# Mutating a minibinder against an archaeal dephospho-CoA kinase

The target is the GTP-dependent dephospho-CoA kinase of Methanobrevibacter smithii.

Target sequence: MLRLDAELNKDTISKLKKPLGKLYPHFEDAIEEIKSSEFLISVGDATFNNLTKYELYPDIGIIDNLIQRKNHNHEVIKAENILKAKNPAGTITDDLWETIGQAMKLSGDGNCHVIEVDGEEDLAVLPCILMASDETTILYGQPNEGLVLLKVCDAKDYAQNLIDTFIKE

Starting minibinder sequence: MEGLSPEERERIMSELVRDILASPSEGNRAVVRRVARKHGLSMEEMAALLKREMFKYNYEIQYARYKAHMAGEPFDTRGLDEVFREVFGNQ

The two are predicted to dock like this:
């Protein structure tokens, strides 16, 4: 697995506090660009919930608390389209890599596939950028700043450079 | 391509990814052309298949890169989007 170390990876941690794409302080301002996406991945519970409020569903959603999102999302997300991965805070595990890959293999069928992460899902943005096709749009929340929207083609080299700095375990 | 079953598409794409990973010195254009010929596809048909299906298979190349990185091994293979542009781009 890959791990961020608070001492050895200070630069990488600092870079990850900056948006990897375009920042939208208000979710509503991104809706037209989101609708134009060919393939859509969302990371984070708040991002997923905001999408579903506007009756938008990503091809893949990555969240850590499906139960708290249950009322609206249970009716739309079939149990067979829910995948599970273990990913401790500050890590990118083999399980997370494999589960994202499985979701991509299953996608494109008109359904929304959800990865429920036991742990923290924030760093999943990086393997998503690396694994997805160039035309993929990725959405995630930037704490206290708003929504980040990125195109994979614009972020792949930067994400690879960040991943290469992680501690190998 | 329109005459291919889902099973046939999966077989072709899986073979392509495997051969790209196994034959870095052969070159992506040669590998793609060889796989297309083996399955009776024109290069136009192969391009359409890749455009339709490659999003499902990019992870295999990137997971192979991740595993090579974990082992401290070099990894020269690009993602399928880059393979597509190399073989069919600017046409």
């Amino acid at each position: 697995m890959l791990r961020l170390d608070a001492e050895l990876n200070k630069d990488t941690i600092s870079k990850l506090k900056k948006p990897l794409g375009k920042l939208y302080p208000h979710f509503e301002d991104a809706i037209e660009e989101i609708k134009s996406s060919e393939f859509l991945i969302s990371v984070g519970d708040a991002t997923f919930n905001n999408l579903t409020k506007y009756e938008l569903y990503p091809d893949i959603g990555i969240i850590d608390n499906l139960i708290q999102r249950k009322n609206h999302n249970h009716e739309v997300i079939k149990a067979e389209n829910i995948l599970k991965a273990k990913n401790p805070a500050g890590t990118i595990t083999d399980d997370l890599w494999e589960t994202i890959g499985q979701a991509m293999k299953l996608s494109g069928d008109g359904n929304c596939h959800v990865i429920e992460v036991d742990g923290e899902e924030d760093l999943a943005v990086l393997p998503c950028i690396l694994m997805a096709s160039d035309e993929t749009t990725i959405l995630y929340g930037q704490p206290n700043e708003g929504l980040v929207l990125l195109k994979v083609c614009d972020a792949k080299d930067y994400a690879q450079n960040l991943i290469d700095t992680f501690i190998k375990e | 391509m329109e005459g291919l079953s889902p099973e046939e598409r999966e077989r072709i794409m899986s073979e392509l990814v495997r051969d790209i990973l196994a034959s870095p010195s052969e070159g992506n254009r040669a590998v793609v052309r060889r796989v297309a010929r083996k399955h009776g596809l024109s290069m136009e048909e192969m391009a359409a298949l890749l455009k339709r299906e490659m999003f499902k298979y990019n992870y295999e190349i990137q997971y192979a890169r991740y595993k090579a990185h974990m082992a401290g091994e070099p990894f020269d293979t690009r993602g399928l989007d880059e393979v597509f542009r190399e073989v069919f781009g600017n046409q």

Every structure and binding outcome described here is a computed prediction, not a measurement.

1. What does N58->Q do to the starting binder, our first parent sequence? N58, in helix 3, only grazes the target's M131, A132 and S133. The mutant is predicted to bind more weakly and is set aside. Glutamine rests against M131 and A132, while binder F55 and M70 lose touch with target G108 and M1, respectively. The longer side chain may nudge the helix out of place.

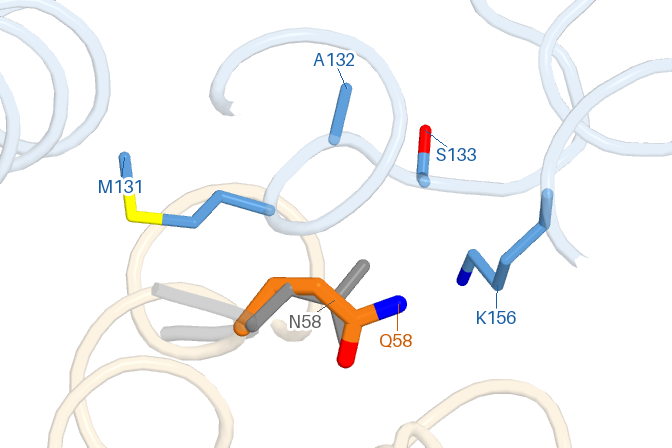
N58->Q near target M131, A132 and S133, with the old side chain in gray, the new in orange and target residues in blue. Throughout, dashed lines are the polar contacts of just the one model drawn; the text follows the consensus of the predictions, so the two can differ.

2. Does removing a hydroxyl with Y59->F matter? Binder Y59, also in helix 3, lies against target G101, K105 and M131. Predicted binding is about the same, so tyrosine stays. Phenylalanine keeps those partners, which suggests that the ring does most of the work.

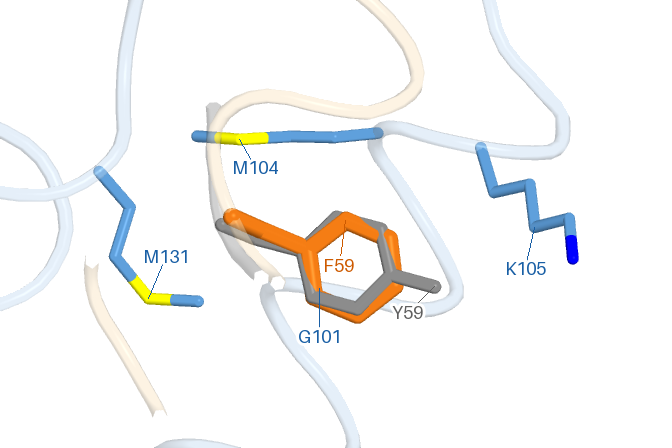
Y59->F among target G101, M104, K105 and M131.

3. How does the binder respond to a ring at the neighboring position, N58->F? The original asparagine sits at the edge of target residues M131 to S133. This mutant is expected to be a far weaker binder and is dropped. It cannot be placed reliably on the target, so there are no new contacts to interpret. Together with the glutamine result, this hints at limited room here.

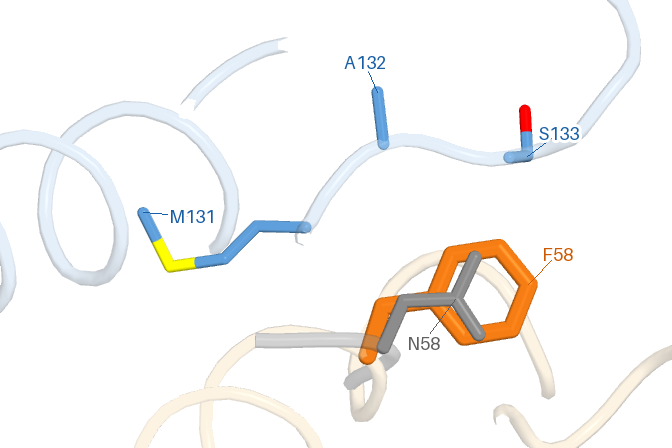
N58->F beside target M131, A132 and S133.

4. What happens with M70->W, farther along helix 3? The binder's methionine touches M1, L2 and K168, at the two ends of the target chain. The mutant is predicted to bind more tightly and becomes the parent sequence. Tryptophan contacts L2 and K168, and binder Y59 now reaches target M104, although polar links to target D94 are lost. The broad ring may cover the leucine and the lysine's hydrocarbon stem more fully.

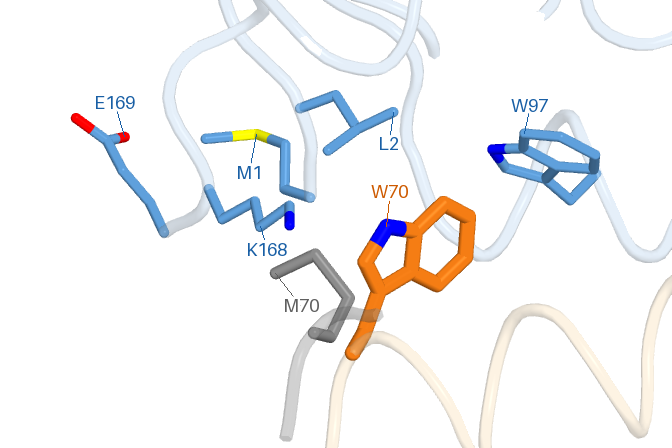
M70->W with target M1, L2, W97 and K168.

5. What is the effect of Y63->N? Binder Y63, in helix 3, leans on target W97 and E98 and hydrogen-bonds to the latter. Far weaker binding is predicted, and the parent sequence stands. Asparagine makes a hydrogen bond to W97 but gives up the ring's packing. A small polar group probably cannot replace an aromatic face on this target helix.

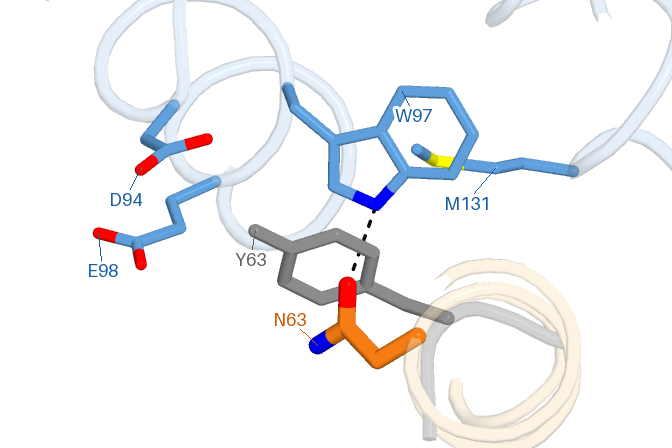
Y63->N near target D94, W97, E98 and M131.

6. How does a positive charge fare in Q62->R? The binder's glutamine, also in helix 3, sits against target M131. The mutant is expected to be a much weaker binder and is not kept. Arginine retains that contact and hydrogen-bonds to the backbone of target L130, but it also presses against target K156. Repulsion between these positive side chains, perhaps with crowding, likely outweighs the added bond.

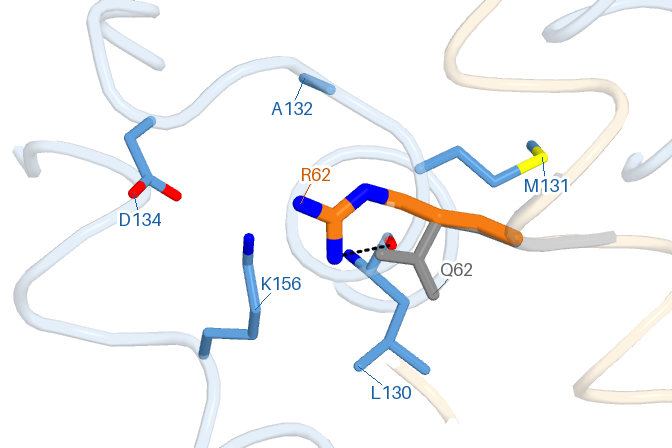
Q62->R with target L130, M131 and K156.

7. What if an aliphatic side chain replaces the ring, as in Y59->L? In the parent sequence, Y59 contacts target G101, M104, K105 and M131. The leucine mutant is predicted to bind far more weakly, so it is discarded. No dependable bound arrangement emerges. Since phenylalanine is tolerated, hydrophobicity alone seems insufficient, and a flat ring may be needed to lie over G101, which has no side chain.

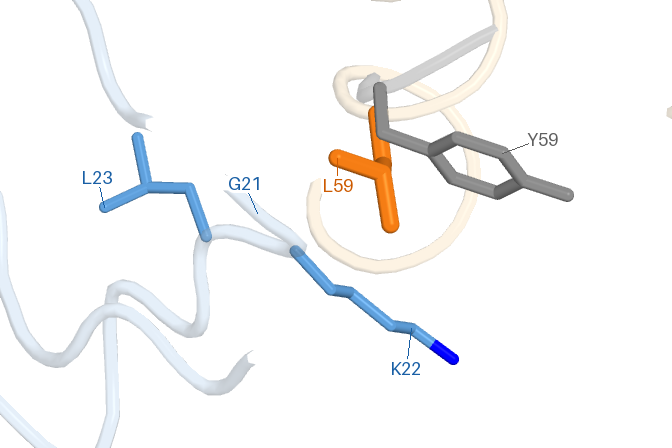
Y59->L, with the parent binder overlaid on the mutant's pose, near target G21, K22 and L23.

8. What comes of combining K56->Q/E60->Y/W70->I in helix 3? Binder K56 touches target K105, E60 forms a salt bridge with it, and W70 covers target L2 and K168. Predicted binding hardly changes, and the parent sequence is retained. Q56 adds a hydrogen bond to the backbone of target S107, and I70 keeps tryptophan's partners. Y60 only brushes K105, which pairs with binder E10 instead. Gains and losses may cancel, but their separate effects are unknown.

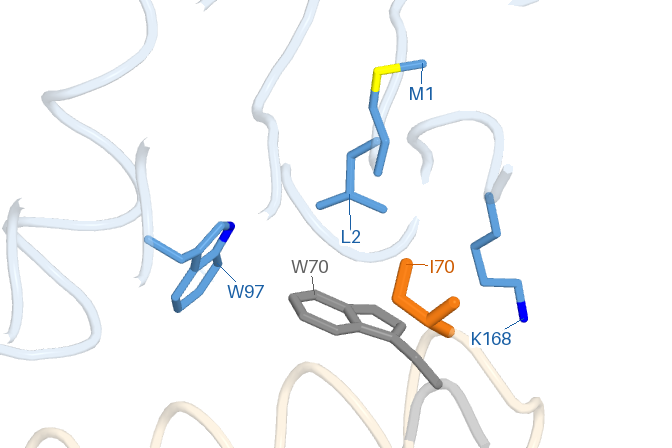
W70->I beside target M1, L2, W97 and K168.

9. How does Y59->K/Y63->N affect the complex? Between them, these binder tyrosines cover target W97, E98, G101, M104, K105 and M131. The result is expected to be a far weaker binder and is rejected. Its position on the target is too uncertain to read contacts from. Losing both rings is a plausible cause, but Y63->N is very damaging alone, so the lysine's share cannot be judged.

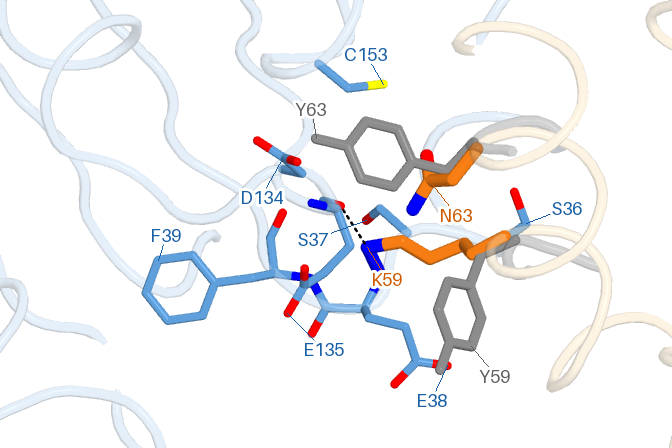
Y59->K/Y63->N, with the parent binder overlaid on the mutant's pose, near target E38, F39, D134 and E135.

10. What does a larger ring do in Y59->W? The binder's tyrosine again starts out against target G101, M104, K105 and M131. Tighter binding is predicted, making this the new parent sequence. Tryptophan lies on G101, M104 and M131 and hydrogen-bonds to the G101 backbone. It probably suits the site by combining a flat face with a ring NH that can donate to a carbonyl.

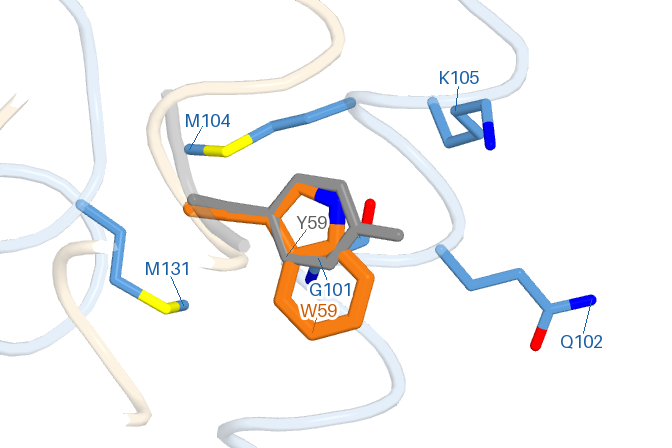
Y59->W among target G101, M104, K105 and M131.

11. Where does M54->K/K56->R/W70->M lead? Along binder helix 3, M54 touches target S133, K56 touches target K105, and W70 meets target L2, W97 and K168. The mutant is expected to be a stronger binder, and all three mutations carry forward. K54 adds a salt bridge to target E135, R56 hydrogen-bonds to the backbone of target S107, and M70 recovers its original partners. Binder Y66 and K67 also regain their links to target D94. The new charge pair is an appealing explanation, since methionine at 70 trailed tryptophan earlier, but no mutation is isolated here.

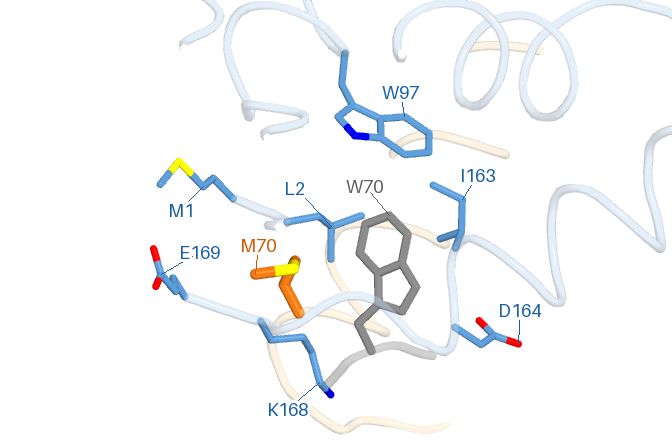
W70->M with target M1, L2, W97 and K168.

12. What follows from N58->Q/Q62->G? Binder N58 now hydrogen-bonds to the backbone of target M131 and A132, while Q62 rests on target L130 and M131. The mutant is predicted to bind about as tightly as the parent sequence, which stays. Q58 settles against target A132 and S133, and G62 makes little contact. The contacts do not explain why the pair is neutral when N58->Q alone was unfavorable, though glycine might free some room.

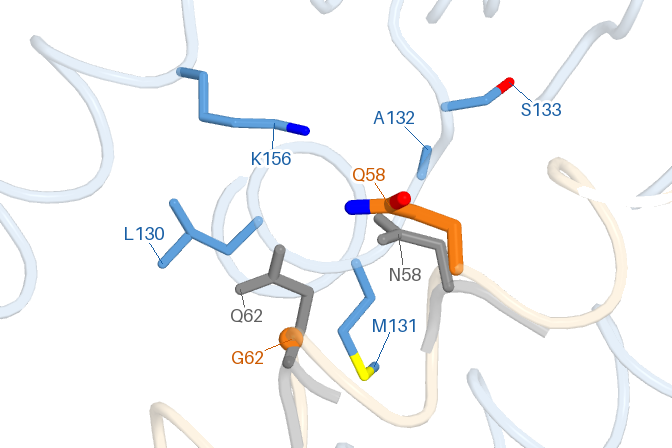
N58->Q/Q62->G near target L130, M131, A132 and S133.

13. How does R56->Y/W59->H compare? Binder R56 touches target K105 and bonds to the S107 backbone, while W59 covers target G101, M104 and M131. This mutant is predicted to bind slightly more tightly and takes over as the parent sequence. Y56 lies against target F39, S107 and G108. H59 keeps tryptophan's partners and its hydrogen bond to G101, and also reaches K105. Histidine may fill the same role with a smaller ring while tyrosine adds packing, but the small gain belongs to the pair.

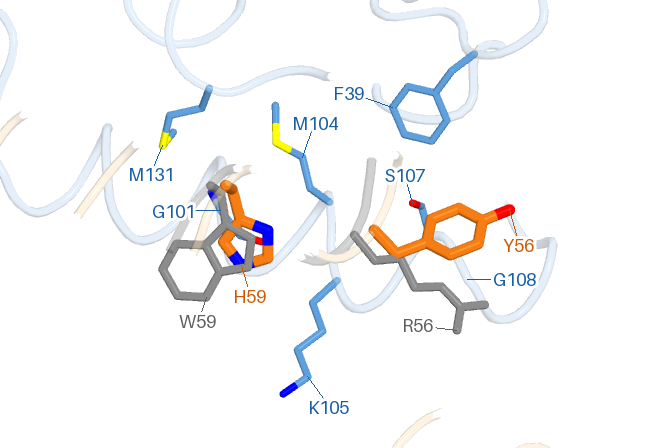
R56->Y/W59->H with target F39, G101, K105, S107, G108 and M131.

14. Does Y66->I make a difference? Binder Y66, in helix 3, sits on target L2 and W97. Expected binding strength is essentially unchanged, and tyrosine is kept. Isoleucine contacts target W97 and L130, so this spot seems able to use hydrophobic surface without a ring.

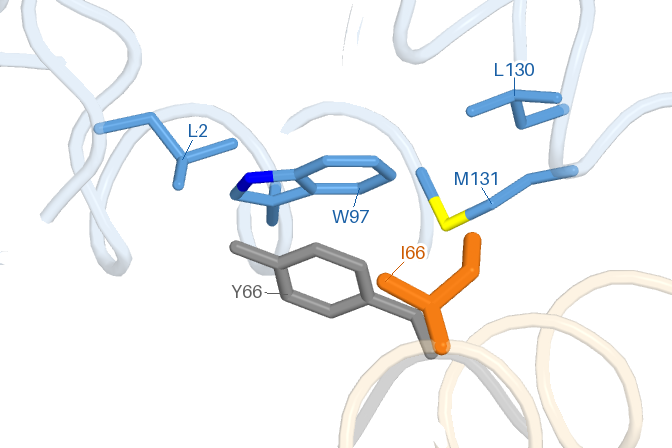
Y66->I beside target L2, W97, L130 and M131.

The best design overall is mutant 13, which differs from the start by M54->K/K56->Y/Y59->H. Its interface is modelled with confidence, and it is predicted to bind far more tightly than the starting binder.

Final minibinder sequence: MEGLSPEERERIMSELVRDILASPSEGNRAVVRRVARKHGLSMEEMAALLKREKFYYNHEIQYARYKAHMAGEPFDTRGLDEVFREVFGNQ

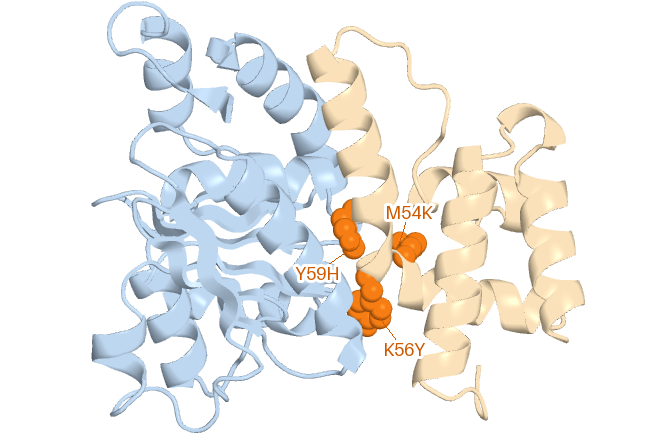
The final complex, with the target in pale blue, the binder in pale orange and side chains that differ from the start as orange spheres.

The predictions favor a binder that lays helix 3 across the target's W97 to K105 helix and the stretch from M131 to E135. Binder positions 59 and 63 appear to carry the interface. Position 59 favors an aromatic ring, preferably tryptophan or histidine, which can hydrogen-bond to the backbone of target G101. Position 63 favors tyrosine over target W97 and E98.

Around that core, the favored binder has a compact asparagine at 58, lysine at 54 facing target E135 and tyrosine at 56 against target F39, though the last two are supported only in combinations. Positions 66 and 70 seem to accept several sizable hydrophobic side chains. The predictions argue against removing the ring at 59 or 63, putting a bulky ring at 58, or placing arginine at 62 beside the target's K156.